A glutamate near the end of a strand sits in the middle of this binding site, offering both an acidic side chain and a stretch of backbone to pair with. It belongs to the target, a VOC domain-containing protein from a Dehalococcoidia bacterium, and the binder is a 125-residue nanobody. All structures and binding effects here are computed predictions, and however plausible, none has been measured.

Target sequence: MEHVTVIRGINHAGFVVRDFEAAVRFYEEIVGLRVLDLLERTGASISQVVGYENAHLRIAKMAAEGEEHFLELIEYVRPTAGERASEERAIIGGSHVGFIVDDIQTVFERVVANGAIEMNPPANIGPGRWACYMQDPEGNWIEFIQQD

Starting nanobody: QVQLVESGGGSVQAGGSLRLSCAASGSLSSDYVAGWFRQAPGKEREGVAALFIELGMAYYADSVKGRFTVSLDNAKNTVYLQMNSLKPEDTALYYCAAQDPGEESSIRPPFMDYWGQGTQVTVSA

Numbering runs sequentially along each chain and follows no antibody scheme. The glutamate is the target's E40. The nanobody's CDR3 runs along target residues D37 to A44, while CDR2 covers L38, L39, R58 and a helix bearing F20, E21 and V24. Each candidate makes a few substitutions in the template, the best nanobody so far, and is compared with it.

The first candidate is E103Q/S105Y/I107Y, all in CDR3. E103 hydrogen-bonds to the backbone of the target's T42 and A44, S105 pairs backbone to backbone with E40, and I107 rests on D37. The prediction is weaker binding than the template's. No reliable pose emerges, so the new contacts are unknown, though two tyrosines may be too bulky for a loop lying this close to the target.

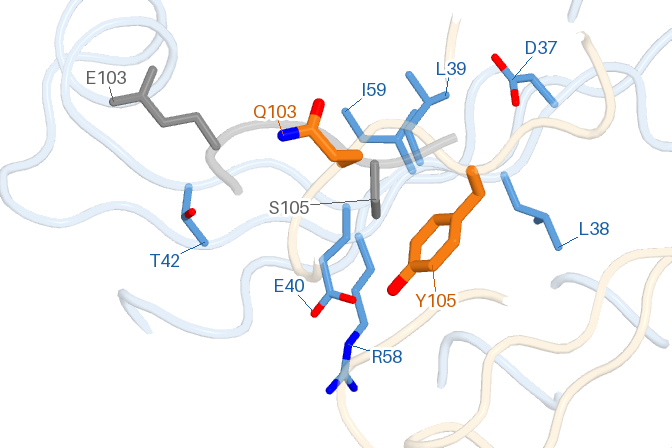
E103Q and S105Y laid onto the template's pose near target residues D37 to E40, T42 and R58, with old side chains gray, new ones orange and the target blue. Dashes in these pictures mark polar contacts in a single prediction; a bond that most other predictions lack is treated as absent in the text.

In F52L/G102L/S105L, leucine replaces F52, which lies against the target's L38 and L39, and G102 and S105, whose backbones bond to T42 and E40. The bottom line is poorer predicted binding. The model settles on no clear arrangement. Leucine may crowd the places where small residues bring CDR3 up to the target's backbone.

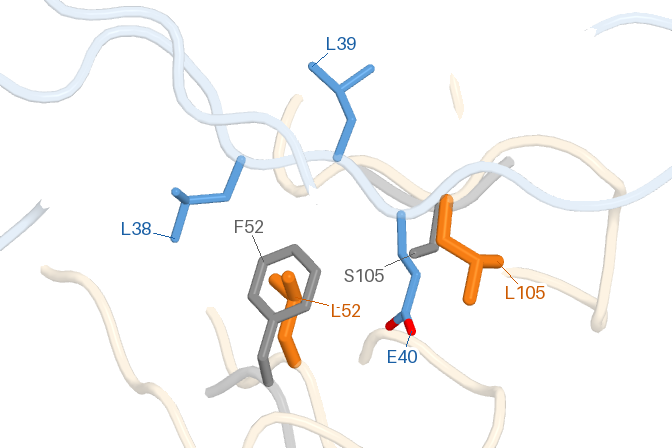
S105L and F52L beside the target's L38, L39 and E40.

Y59I/S105Y/S106K changes a tyrosine that covers the target's V35 and two serines that bond to E40 and D37. The modelled complex seems more loosely bound. Its geometry is uncertain, and although lysine might look like a natural partner for D37, any benefit is hidden among the other changes.

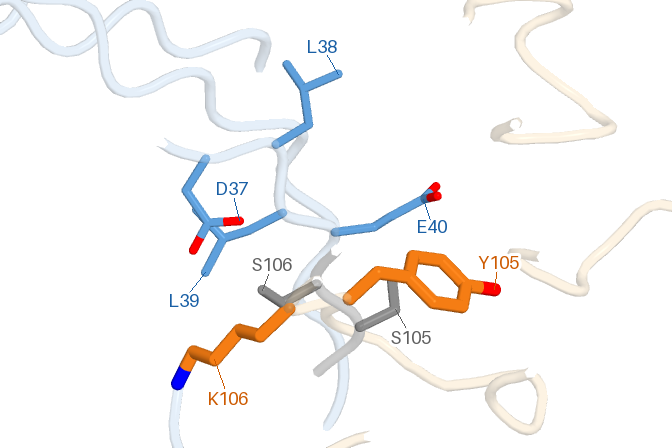
S105Y and S106K laid onto the template's pose along target residues D37 to E40.

Next comes F52L/G56R/E104D. F52 sits on the target's L38 and L39, G56 only grazes E21, and E104 touches L39 while forming a salt bridge with R41. This binder is expected to bind about as tightly as the template, which stays in place. L52 reaches only L38, R56 finds no lasting partner, and D104 keeps the salt bridge but leaves L39. The G102 bond to T42 also goes. Shorter side chains of similar chemistry appear tolerable at 52 and 104.

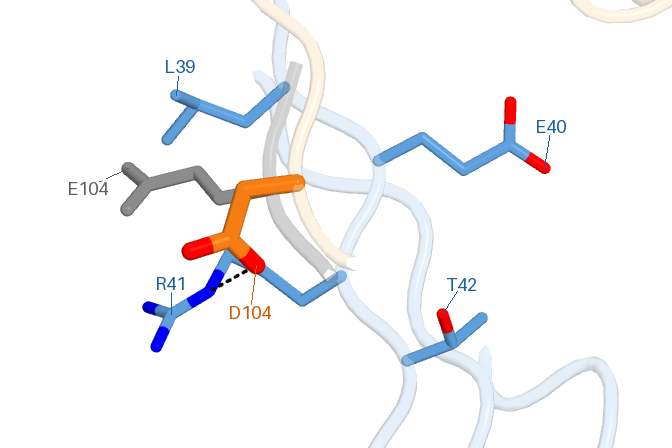
E104D with target residues L39 to T42.

S105A/R108G trims the serine paired with the target's E40 and removes the arginine that lies against D37 in a salt bridge. The binder is predicted to underperform the template. There is no dependable pose to inspect. Alanine can still make backbone bonds, so the lost charge pair and glycine's flexibility are reasonable suspects, but the two changes cannot be separated.

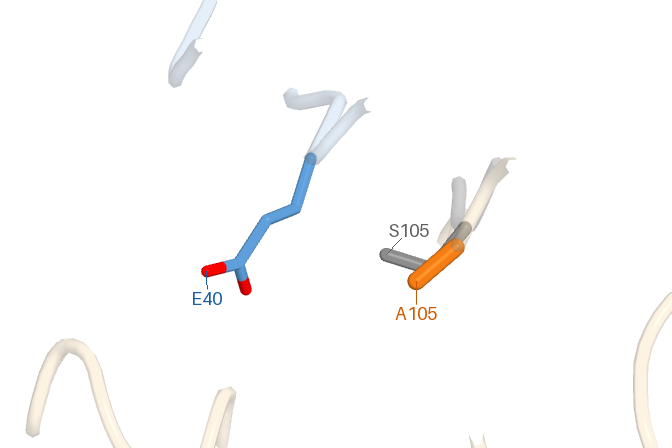
S105A next to the target's E40.

E103K/S105T reverses the charge of the residue lying on the target's T42 and G43, and adds a methyl group to the one paired with E40. The computed call is weakened binding. The binder's placement is unresolved. Lysine cannot accept a hydrogen bond from the A44 backbone as glutamate can, which may explain the loss.

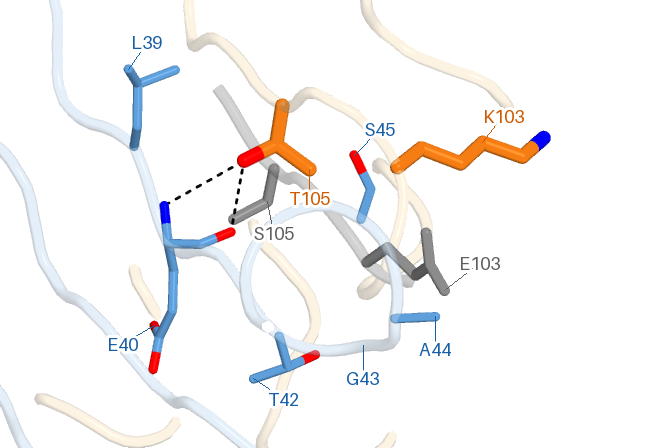
E103K and S105T near the target's L39, E40 and T42 to S45.

In F52L/E54A/S106D, F52 starts out on the target's leucine pair and S106 bonds to D37. E54 has mixed surroundings, forming a salt bridge with the target's R58 while sitting close to the like-charged E40. Predicted binding comes out poorer, with no trustworthy pose. Since F52L has already appeared in a neutral candidate, suspicion falls on the others: D106 would put an acid beside D37, and A54 offers no polar group to either neighbor.

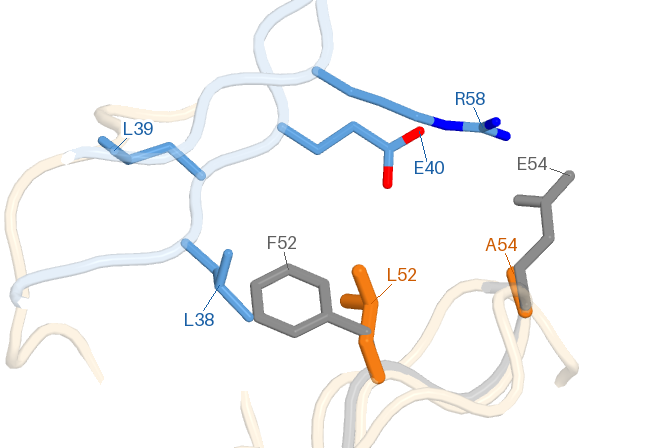
F52L and E54A laid onto the template's pose by the target's L38, L39, E40 and R58.

S29G/E54S/L55I alters S29, which has no stable target contact, E54, between the target's E40 and R58, and L55, which leans on F20 and R58. The modelled complex seems more tightly bound, and this becomes the template. S54 hydrogen-bonds to E40, I55 keeps R58 but leaves F20, G29 makes no contact, and the G102 bond to T42 drops out. Turning a repulsion into a hydrogen bond plausibly outweighs the lost salt bridge, although no candidate tests E54S alone.

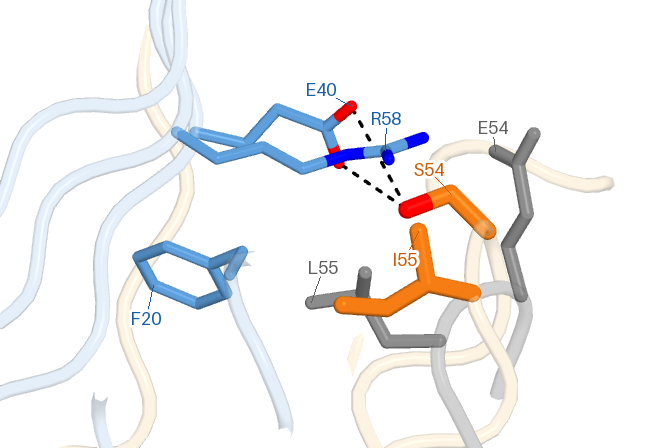
L55I and E54S with the target's F20, E40 and R58.

S54F/I55F/S105A replaces the serine bonded to the target's E40, the isoleucine against R58 and the serine paired with the E40 backbone. The binder is expected to bind much less tightly. No convincing pose is found. Phenylalanine at 54 cannot make the side-chain hydrogen bond, and adjacent rings may not fit between these charged residues.

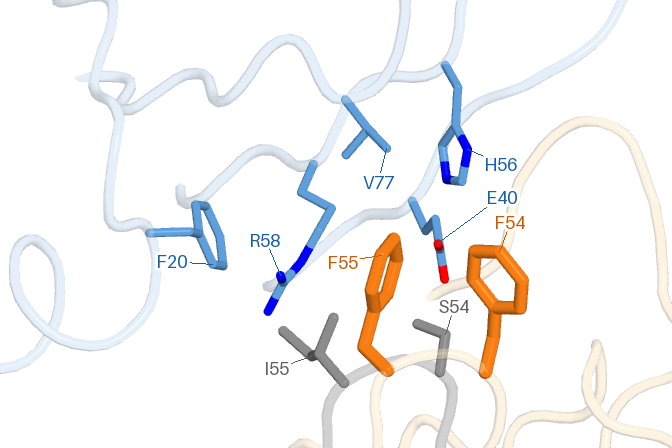
I55F and S54F among the target's F20, E40, H56, R58 and V77.

E103S/E104D/S106A shortens the CDR3 residues that meet the target's T42 to A44, L39 and R41, and D37, respectively. In the prediction it falls far below the template, and its pose is uncertain. E104D was part of a neutral candidate, so the likelier costs are the shorter reach at 103 and the loss of the hydroxyl at 106.

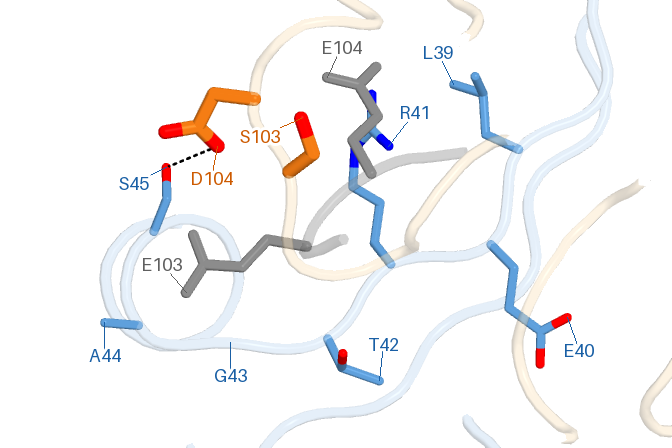
E103S and E104D along target residues L39 to S45.

F52Y/S105D/I107L changes the ring on the target's L38 and L39, the serine paired with E40, and I107, which in this template touches D37 and L38 and shares a backbone bond with L38. Predicted binding is sharply weakened. Without a credible pose the cause is open, but D105 would bring negative charge to an already acidic strand.

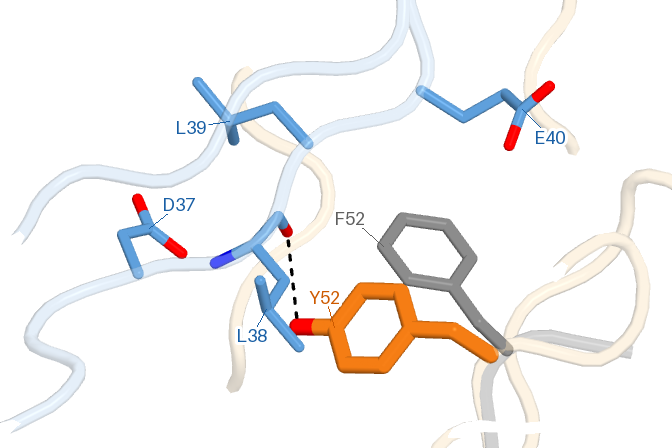
F52Y beside target residues D37 to E40.

A58T/S105T pairs a change at the binder's A58, which has no consistent target contact, with one at the serine bonded to the E40 backbone. The bottom line is improved predicted binding, and both substitutions join the template. T105 keeps the backbone bond, T58 gains no contact, and S54 adds a backbone hydrogen bond with the target's R58. Threonine favors extended backbones, which may steady the pairing, though A58T could equally contribute. The result also points to the lysine as the likelier problem in E103K/S105T.

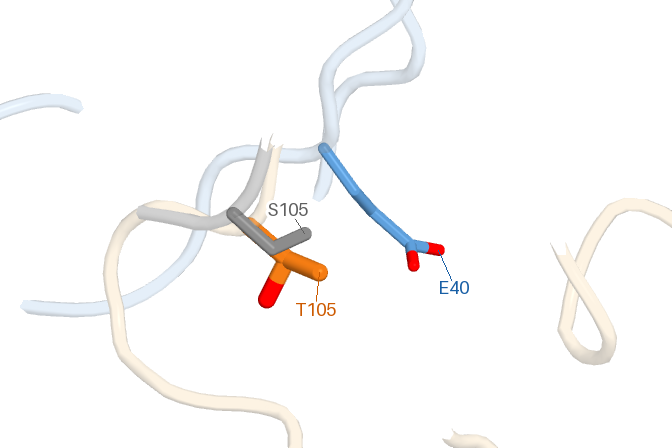
S105T next to the target's E40.

In D31G/F52S/E104F, D31 has no regular partner on the target, F52 now spans L38 to E40, and E104 lies on L39 and R41. The computed complex seems more loosely bound. F104 keeps both neighbors and I107 gains a backbone bond to D37, but S52, like G31, holds no steady contact. Uncovering the target's leucines is the likeliest cost, since leucine at 52 still covered one and serine covers neither.

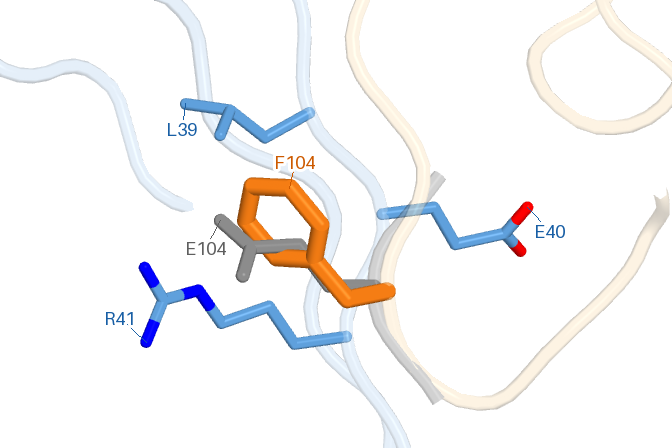
E104F with the target's L39, E40 and R41.

G102S/I107L/R108Y alters a glycine that just brushes the target's T42, the isoleucine on D37 and L38, and the arginine salt-bridged to D37. The binder is expected to bind far less tightly. S102 makes a backbone bond to T42, but L107 and Y108 both lose hold of the target, and the S54 bond to R58 disappears. Losing the charge pair and the strand-favoring isoleucine together probably releases this end of CDR3.

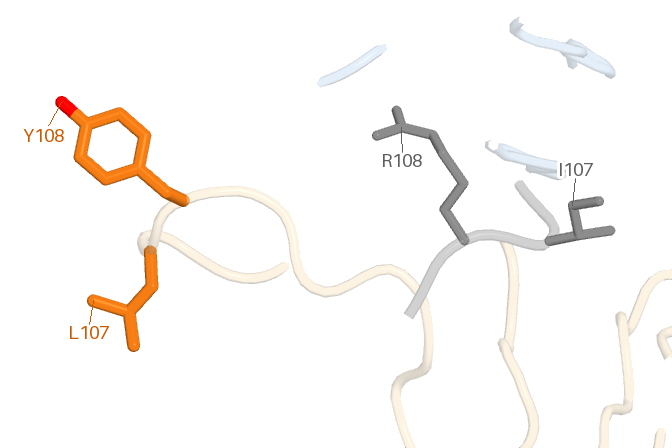
R108Y and I107L, with the old binder laid onto the new pose and no target residue close enough to draw.

A34V/I53Q/P109A makes a change in each CDR, all at binder residues without a steady target contact. The binder is predicted to outperform the template by a wide margin, and all three are kept. None of the new residues engages the target, and E104 loses its contact with L39, so contacts do not explain the gain. A change in loop shape or support is possible.

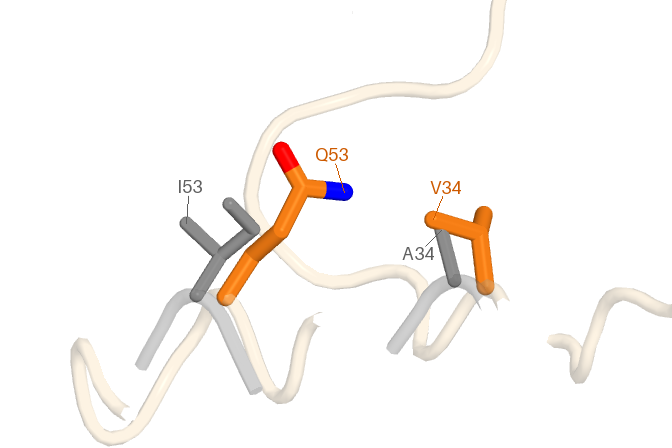
A34V and I53Q, with no target residue close enough to draw.

That candidate is the best overall. It carries S29G/A34V/I53Q/E54S/L55I/A58T/S105T/P109A, has a confidently modelled interface, and is predicted to bind far better than the starting nanobody.

Final nanobody: QVQLVESGGGSVQAGGSLRLSCAASGSLGSDYVVGWFRQAPGKEREGVAALFQSIGMTYYADSVKGRFTVSLDNAKNTVYLQMNSLKPEDTALYYCAAQDPGEETSIRAPFMDYWGQGTQVTVSA

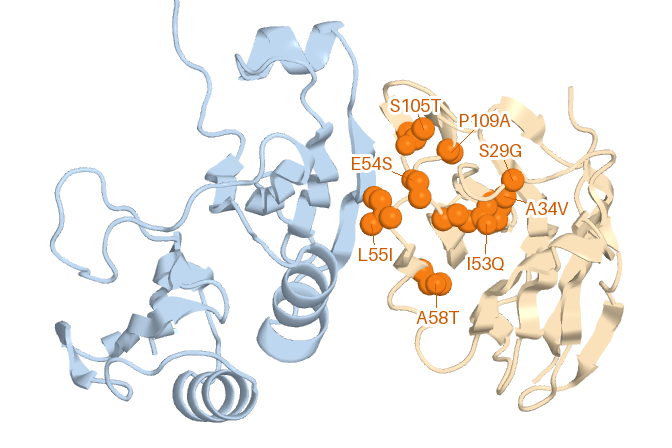
The whole final complex, with the target pale blue, the binder pale orange and side chains that differ from the start as orange spheres.

The predictions favor a CDR3 that pairs with the target's backbone, through binder residue 103 at T42, 105 at E40 and 107 at L38. The best design uses glutamate at 103, threonine at 105 and isoleucine at 107, with S106 and R108 attending the target's D37 and E104 resting on R41. Candidates with bulky or acidic residues at 105, or any replacement at 103 or from 106 to 108, all fare worse, though always alongside other changes.

In CDR2, the models favor a large hydrophobe at 52 over the target's leucines and a small hydrogen-bonding residue at 54 facing E40. I55 and M57 cover the target's F20, and Y59 covers V35. These last two binder residues stay as they began, as do the framework's D62 and K65, which form salt bridges with the target's R34 and E28. The predictions argue against adding acids near D37 or E40, crowding 54 and 55 with rings, or stripping the hydrophobic side chain from 52. They also reward exploring loop positions that do not touch the target, where the largest predicted gain appears.